# Side-chain substitutions in a minibinder against a GerMN domain-containing protein

The target was a GerMN domain-containing protein from a Syntrophomonadaceae bacterium.

Target sequence: MSVLLSTGPIENAAANASTSTSVKVLNNNITGEINADIFVYSLNGEKAQIAGSSFVVPAMSSQYDVFEIIDILQYAVEIILSDASNVLVSVWGKDADANLVAAHRFVNNELSKQDQAARQNNLASGSVRNAAGPKKKASRRRSR

Starting binder sequence: DFDLDLDPDKGRISLQLKKGVTLAEVADDIKEILEENGYTVEIVDDSLYITDKKGHPYYLPAQ

Co-folded model of the target and the binder:
């Protein structure tokens, strides 16, 4: 069952503001992979996406990503897990000197949760329409 | 206008937008890069629905 996790709004207008935020995902299932979709928003009056990530976490493994939030005064992090069973998520912040910002740490039980069944149905529909083309291996890192 | 990082060995797609840039403004460019790298991509309401060769789904929303 798909689950939406959220930090809610995070205050960052401070002398020790975080310049990066990261999301750690640990898949404690013995079998079966899960997918995590991560969304980072600026909250300067409007909810505006500034970064994101989508990745697979194999059984008994972990994955993470890191996002820049330089000069962002308020932000939020949302995560969609394809299955939350035996999966743990944490969110972290680091300032410009790479120190952890304690106020910006969220462990799994501090994240709000909503069940999100529609995510998988929408993806299956999109995949059917796009399955025909040849596929190429991705190289690391692209810019415009 | 954006940094797109593709790590197929880890099954990860990462996106960082430059200040003031929306996903909608760059969605077609991102789709082109992904398709050149073997992903199947559909844009629906400026969100990207992505599938790799192994059938793993990825999602980059325009929220």
């Amino acid at each position: 069952m798909s689950v939406l996790l959220s930090t809610g709004p995070i205050e960052n207008a401070a002398a020790n503001a975080s310049t990066s935020t990261s999301v750690k995902v640990l898949n404690n299932n013995i079998t079966g992979e899960i997918n995590a979709d991560i969304f980072v928003y600026s909250l300067n009056g409007e909810k505006a996406q500034i970064a994101g990530s989508s990745f697979v976490v194999p059984a008994m493994s972990s994955q993470y990503d890191v996002f820049e939030i330089i000069d962002i005064l308020q932000y939020a992090v949302e995560i969609i897990l394809s299955d939350a069973s035996n999966v743990l998520v944490s969110v972290w912040g680091k300032d410009a000197d790479a120190n952890l910002v304690a106020a910006h740490r969220f462990v799994n039980n501090e994240l709000s949760k909503q069940d999100q069944a529609a995510r998988q149905n929408n993806l299956a529909s999109g995949s059917v329409r796009n399955a025909a083309g040849p596929k190429k291996k991705a190289s690391r890192r692209r810019s415009r | 206008d954006f940094d797109l990082d593709l790590d197929p060995d880890k099954g990860r797609i990462s996106l960082q937008l430059k200040k003031g840039v929306t996903l909608a403004e760059v969605a077609d460019d991102i789709k082109e890069i992904l398709e050149e790298n073997g992903y199947t991509v559909e844009i629906v309401d400026d969100s990207l629905y992505i599938t790799d060769k192994k059938g793993h789904p990825y999602y980059l929303p325009a929220q």

All structures and effects on binding described here were computed, and none was tested experimentally.

## Round 1: Aspartate 7 to asparagine

The predicted effect of changing aspartate 7 to asparagine was neutral. Neither side chain made steady contact with the target from this position in the binder's first strand, so the charge appeared dispensable. The pose shifted, but the starting design remained the reference, the best design so far.

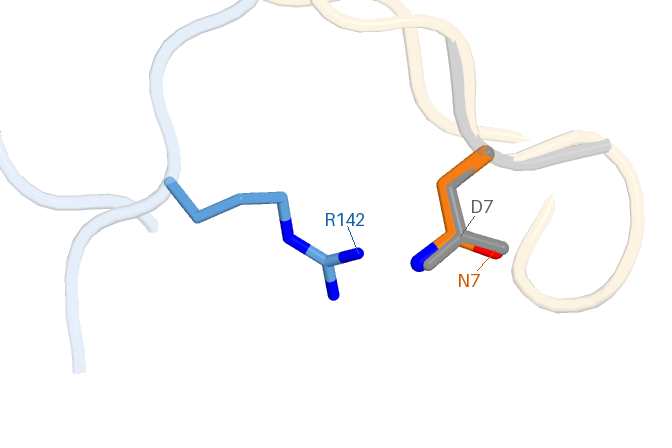
Aspartate 7 to asparagine near target Arg142, with the old binder laid onto the new pose, the old side chain gray, the new one orange and target residues blue. Only one of the repeated predictions is pictured each time, with dashes for its possible hydrogen bonds; the text goes by what most predictions agree on, which may be fewer bonds.

## Round 2: Valine 41 to alanine

As a variant of the reference, valine 41 to alanine was predicted to bind about equally well. This third-strand position had no steady target contact in either form. The pose moved and binder Gln63 left target Tyr41, at no evident cost. Valine stayed.

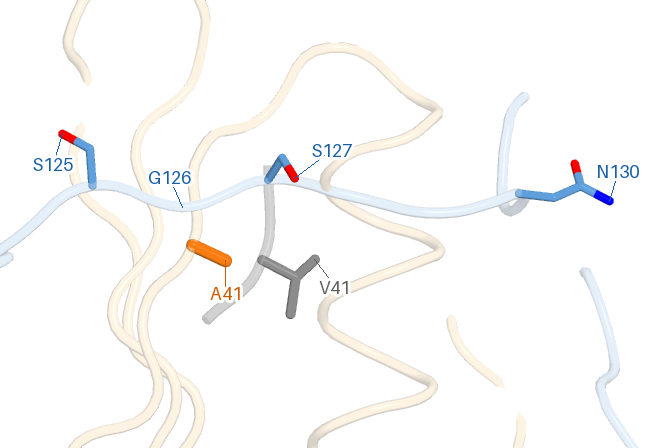
Valine 41 to alanine, with target Ser125, Gly126, Ser127 and Asn130.

## Round 3: Serine 14 to threonine

Following substitution of serine 14 to threonine, the complex showed essentially unchanged predicted binding. Serine, in the binder's second strand, had hydrogen-bonded to target Ser53 and Asp65. In a shifted pose, threonine kept only the Asp65 bond but packed against Asp65 and Phe67, plausibly an even trade. Serine was retained.

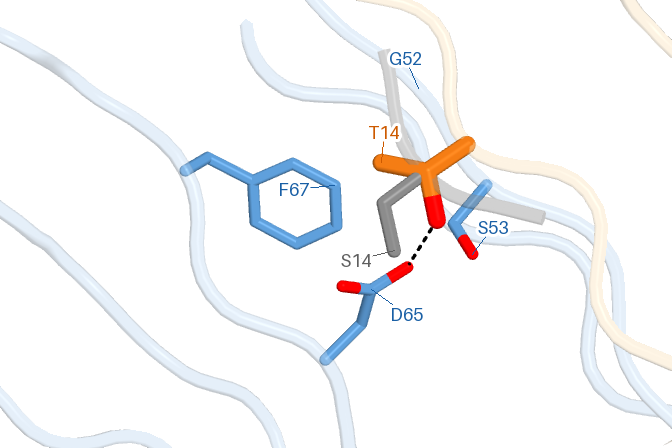
Serine 14 to threonine, with target Ser53, Asp65 and Phe67.

## Round 4: Serine 14 to phenylalanine

The computed effect of serine 14 to phenylalanine was unfavorable. The ring also lay against target Asp65 and Phe67, but had no hydroxyl for hydrogen bonding. The pose shifted, and although binder Arg12 gained a salt bridge to Asp65, binder Lys10 and Gly11 lost their backbone bonds to target Gln63 and Val56. The site seemed to suit a small hydroxyl-bearing residue, and serine stayed.

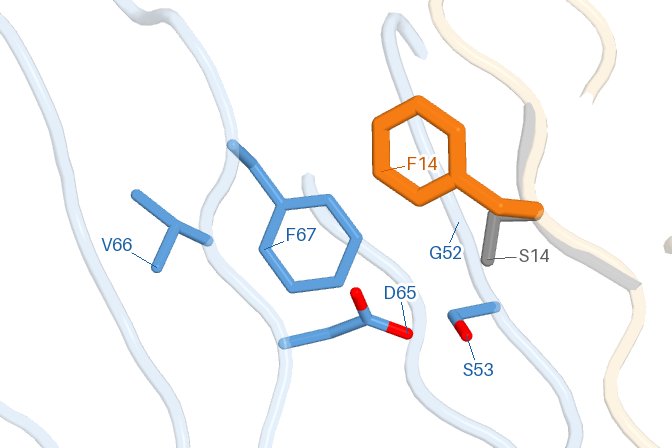
Serine 14 to phenylalanine, with the old binder laid onto the new pose beside target Ser53, Asp65 and Phe67.

## Round 5: Threonine 40 to tyrosine

The threonine 40 to tyrosine variant was expected to be about as effective a binder as the reference. From the third strand, threonine had hydrogen-bonded to the backbone of Asn130 in the target's C-terminal tail. Tyrosine instead rested against Val128 and Asn130 there, an apparently even exchange that was not adopted.

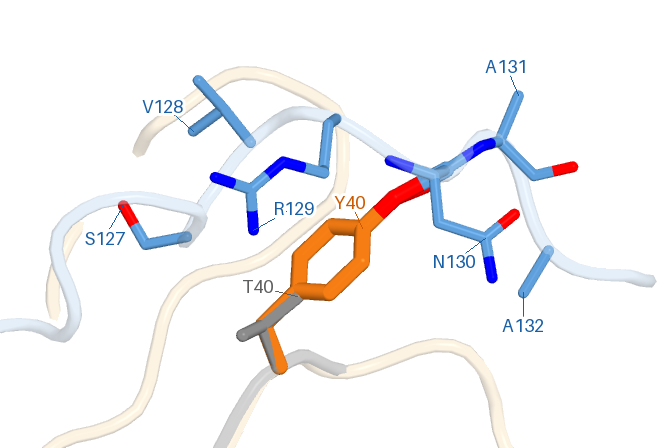
Threonine 40 to tyrosine, with the old binder laid onto the new pose beside target Val128 and Asn130.

## Round 6: Leucine 60 to methionine

After leucine 60 to methionine, modeled binding was much the same. Leucine, in the fifth strand, had only grazed target Ser53, and methionine found no steady partner, so little seemed at stake. In the altered pose, binder Glu42 met target Leu123 while binder Gln63 left target Tyr41. The reference stood.

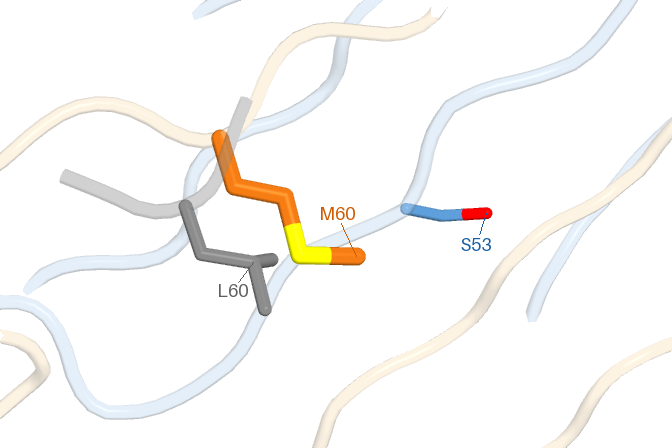
Leucine 60 to methionine, with target Ser53.

## Round 7: Leucine 4 to methionine

Leucine 4 to methionine had an unfavorable predicted effect and was set aside. In the first strand, leucine had brushed target Arg141, and methionine brushed target Lys137. The pose shifted and binder Ser14 lost its bond to target Ser53, but that loss had been tolerated in round 3, so the contacts did not explain the decline.

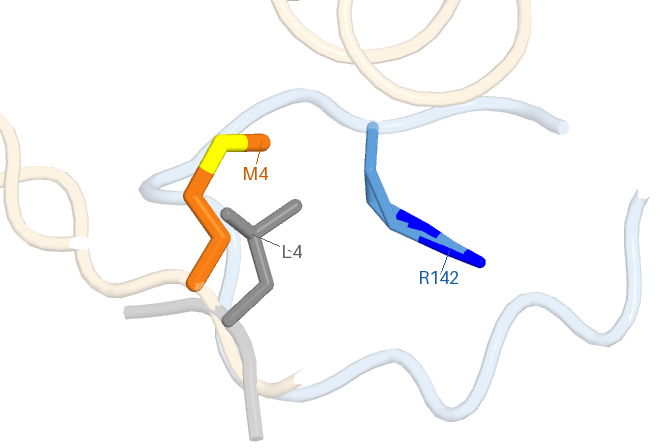
Leucine 4 to methionine, with target Arg142.

## Round 8: Asparagine 37 to glutamate

As a variant of the reference, asparagine 37 to glutamate was computed to bind comparably. Asparagine, on the binder's helix, had leaned against target Ala138. Glutamate might have paired with the lysines and arginines of that tail, yet made no steady contact in the shifted pose. It was not kept.

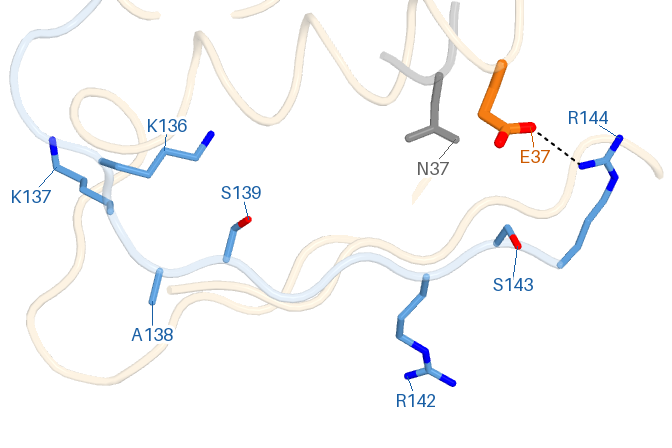
Asparagine 37 to glutamate, with target Lys137, Ala138 and Arg142.

## Round 9: Leucine 15 to tyrosine

Following leucine 15 to tyrosine, the complex showed improved predicted binding. Leucine, in the second strand, had contributed only backbone pairing with target Gly52. Tyrosine preserved that pairing, packed over target Ala51 and Gly52, and hydrogen-bonded to target Gln49. The pose adjusted, bringing binder Gln63 against that same glutamine.

Alanine and glycine leave room on the face of a sheet, and the flat ring probably filled it while its hydroxyl reached a polar partner. This variant became the reference.

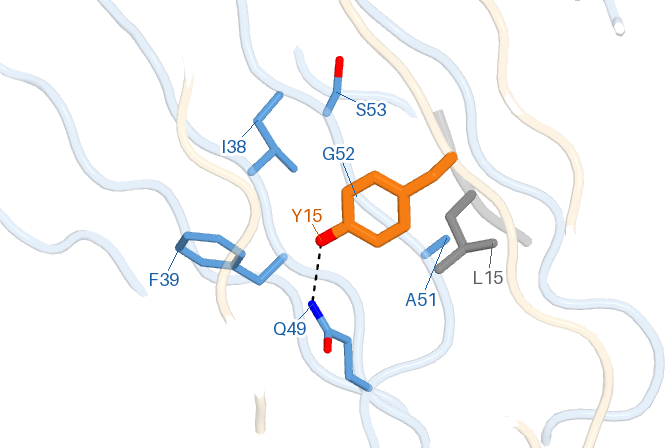
Leucine 15 to tyrosine, with target Gln49, Ala51 and Gly52.

## Round 10: Glycine 11 to lysine

The predicted effect of glycine 11 to lysine was severely unfavorable. Glycine, at the start of the second strand, had paired backbone to backbone with target Val56. The lysine variant could not be docked with confidence, so its contacts were unknown. A long, charged side chain may have been hard to accommodate there, and glycine stayed.

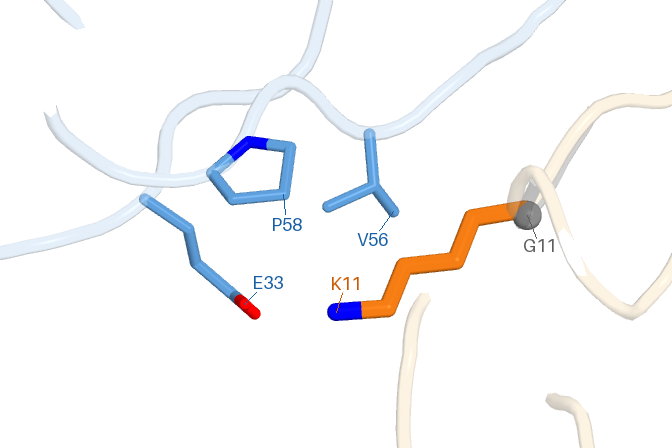
Glycine 11 to lysine, with the variant laid onto the earlier pose beside target Glu33, Val56 and Pro58.

## Round 11: Isoleucine 43 to tryptophan

The isoleucine 43 to tryptophan variant was predicted to be a weaker binder and was discarded. This third-strand position merely skimmed the target, at Arg129 before and Val128 after. Elsewhere, binder Pro57 and Gln63 lost their packing on target Asn35 and Gln49, respectively. The bulky ring may have disturbed the binder indirectly, though the cause was unclear.

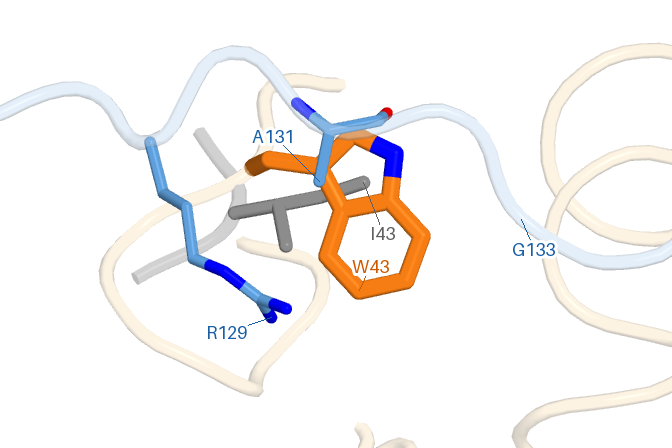
Isoleucine 43 to tryptophan, with target Arg129, Ala131 and Gly133.

## Round 12: Tyrosine 59 to tryptophan

After tyrosine 59 to tryptophan, computed binding was about level with the reference. From the fifth strand, tyrosine had packed against target Asp37, Phe39 and Arg119, with a backbone bond to target Ser54. Tryptophan kept all of these and reached target Ile80, while binder Pro57 left target Asn35. The larger ring brought no net benefit, and tyrosine remained.

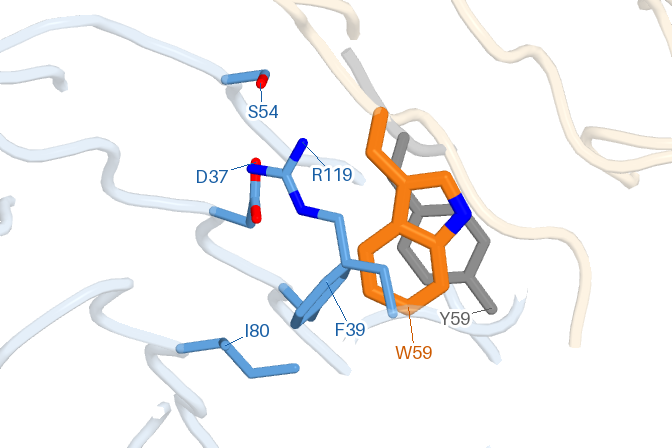
Tyrosine 59 to tryptophan, with target Asp37, Phe39, Ile80 and Arg119.

## Round 13: Lysine 10 to proline

Lysine 10 to proline had a neutral predicted effect. In the loop before the second strand, lysine had made a backbone hydrogen bond to target Gln63. Proline gave this up and, in a shifted pose, nestled against target Pro58, which may have compensated. The reference kept lysine.

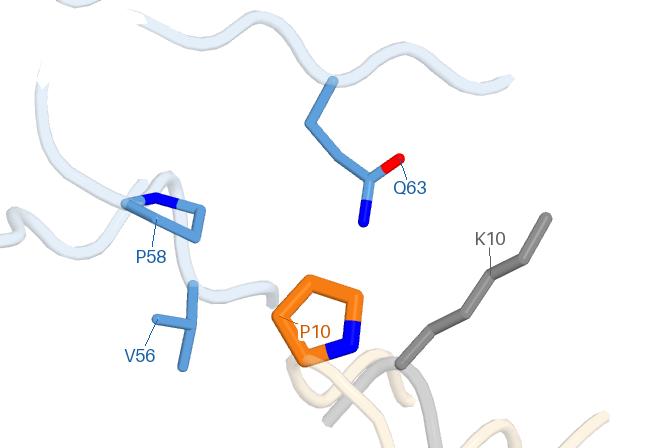
Lysine 10 to proline, with target Val56, Pro58 and Gln63.

## Round 14: Tyrosine 59 to phenylalanine

As a variant of the reference, tyrosine 59 to phenylalanine was expected to bind similarly. The pose moved, and the ring lost target Phe39 and Arg119, but packing on target Asp37 and the backbone bond to target Ser54 survived. Every aromatic residue tried shared these last features, suggesting that the hydroxyl mattered little. Tyrosine again stayed.

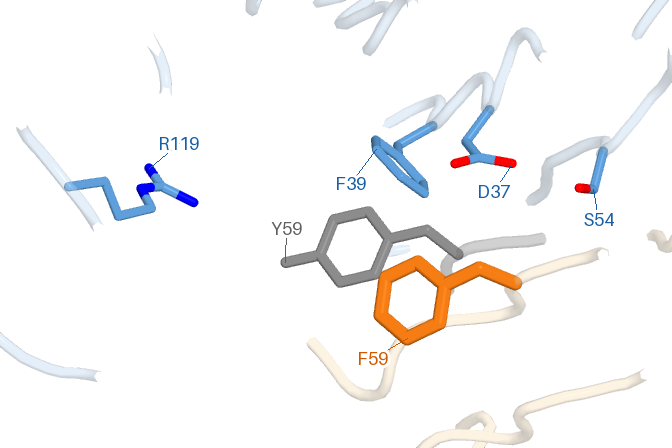
Tyrosine 59 to phenylalanine, with target Asp37, Phe39, Ser54 and Arg119.

## Round 15: Proline 61 to arginine

Following proline 61 to arginine, predicted binding improved. Proline, in the binder's C-terminal loop, had packed on target Phe39 and made a backbone bond to target Gln49. Arginine preserved both, adding a hydrogen bond to target Tyr41 and a salt bridge to target Glu78.

Its long aliphatic stem could lie against the aromatic ring while its charged tip reached partners beyond proline's range. This probably outweighed the packing that binder Gln16 and Gln63 lost on target Glu68 and Gln49. The variant, carrying Tyr15 and Arg61, became the reference.

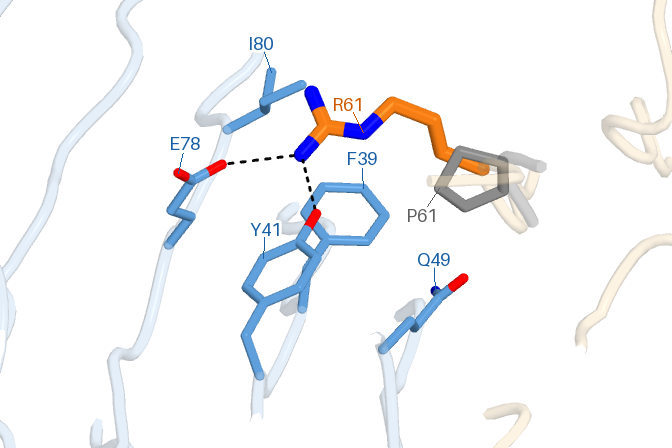
Proline 61 to arginine, with target Phe39, Tyr41, Gln49 and Glu78.

## Round 16: Histidine 56 to asparagine

The computed effect of histidine 56 to asparagine was negligible. Histidine, in the fifth strand, had hydrogen-bonded to target Glu33 and packed on target Val56. Asparagine kept only the packing, and binder Tyr58 slipped off that valine. The Glu33 bond thus seemed expendable, although histidine was retained.

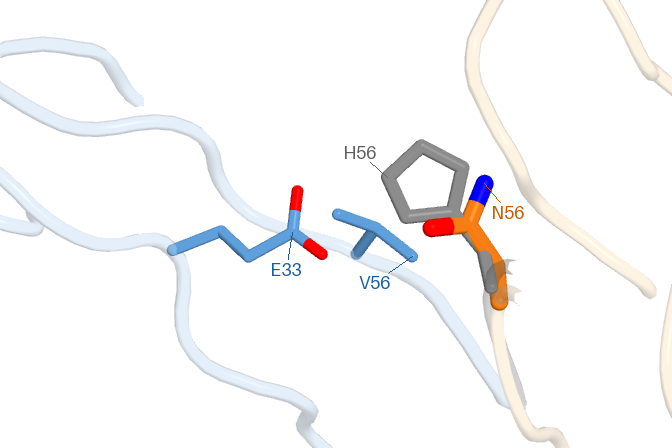
Histidine 56 to asparagine, with target Glu33 and Val56.

## Round 17: Glycine 11 to proline

The glycine 11 to proline variant was modeled as a weaker binder and was not kept. Proline maintained backbone bonding with target Val56 and added packing there. However, binder Lys10 and Arg12 lost contact with target Gln63, and binder His56 lost its bond to target Glu33. Each loss had been tolerated in other rounds, so their combination, or strain from the rigid ring, may have been responsible.

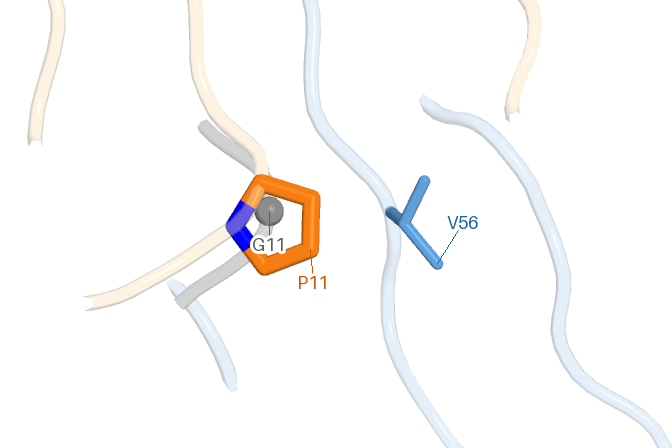
Glycine 11 to proline, with target Val56.

## Round 18: Alanine 62 to glutamate

After alanine 62 to glutamate, the complex showed impaired predicted binding. Both residues made only glancing contact with target Gln49 from the C-terminal loop. Binder Arg61 gained a salt bridge to target Asp37, and binder Gln63 engaged target Phe39 and Arg119. Meanwhile, binder Ile13 and Ser14 lost their bonds to target Ser53, and binder Leu17 its packing on Gln49. The loop's gains apparently came at the expense of the second strand, and alanine stayed.

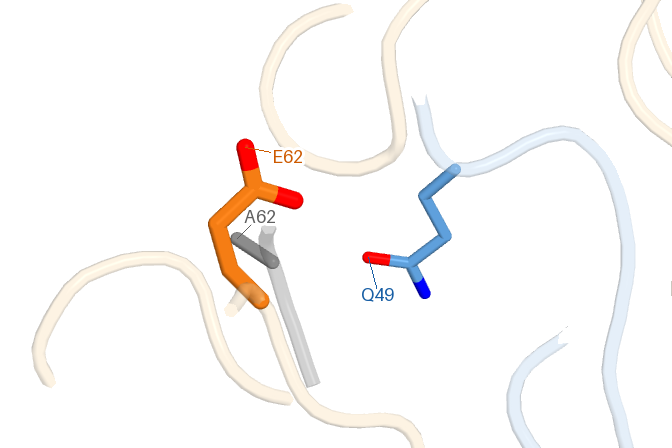
Alanine 62 to glutamate, with target Gln49.

## Round 19: Glycine 11 to asparagine

Glycine 11 to asparagine had a neutral predicted effect. Asparagine kept the backbone pairing with target Val56 and packed against it, while binder Arg12 and Tyr58 lost packing on target Gln63 and Val56, respectively. Asparagine is compact and readily adopts backbone angles typical of glycine, which could explain why it was tolerated where lysine and proline were not. The reference was unchanged.

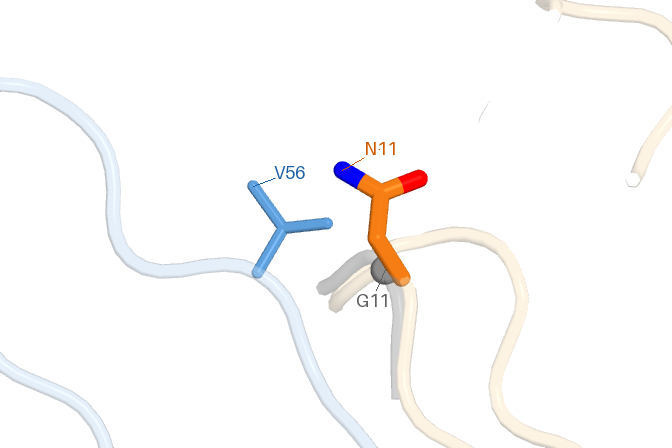
Glycine 11 to asparagine, with target Val56.

## The final design and what the target favors

The best design combined leucine 15 to tyrosine with proline 61 to arginine. Its interface was modeled with confidence, and it was predicted to bind far better than the starting design.

Final binder sequence: DFDLDLDPDKGRISYQLKKGVTLAEVADDIKEILEENGYTVEIVDDSLYITDKKGHPYYLRAQ

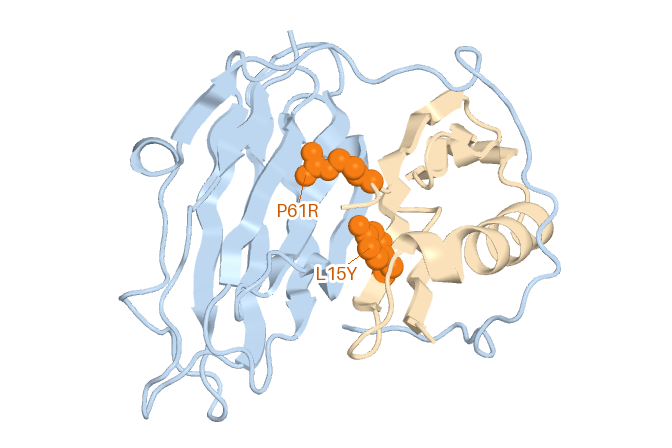
The final complex, with the target pale blue, the binder pale orange and the side chains that differ from the start shown as orange spheres.

The predictions favored a binder whose second strand paired with the target's strand from Ile50 to Val56, through the backbones of binder residues 11, 13, 15 and 17. Along that strand, they favored glycine or asparagine at 11, serine or threonine at 14 facing target Asp65, and tyrosine at 15 covering target Ala51 and Gly52 and bonding to Gln49. Nearby, any of the aromatic residues tried at binder position 59 served against target Asp37, and arginine at 61 linked target Phe39, Tyr41 and Glu78.

The predictions disfavored proline and especially lysine at binder position 11, phenylalanine at 14 and glutamate at 62, as well as methionine at 4 and tryptophan at 43 for less evident reasons. Contacts with the target's basic tail varied between models, and no substitution near it helped. The predicted gains came from side chains that preserved existing backbone bonds while reaching further partners on the target's sheet.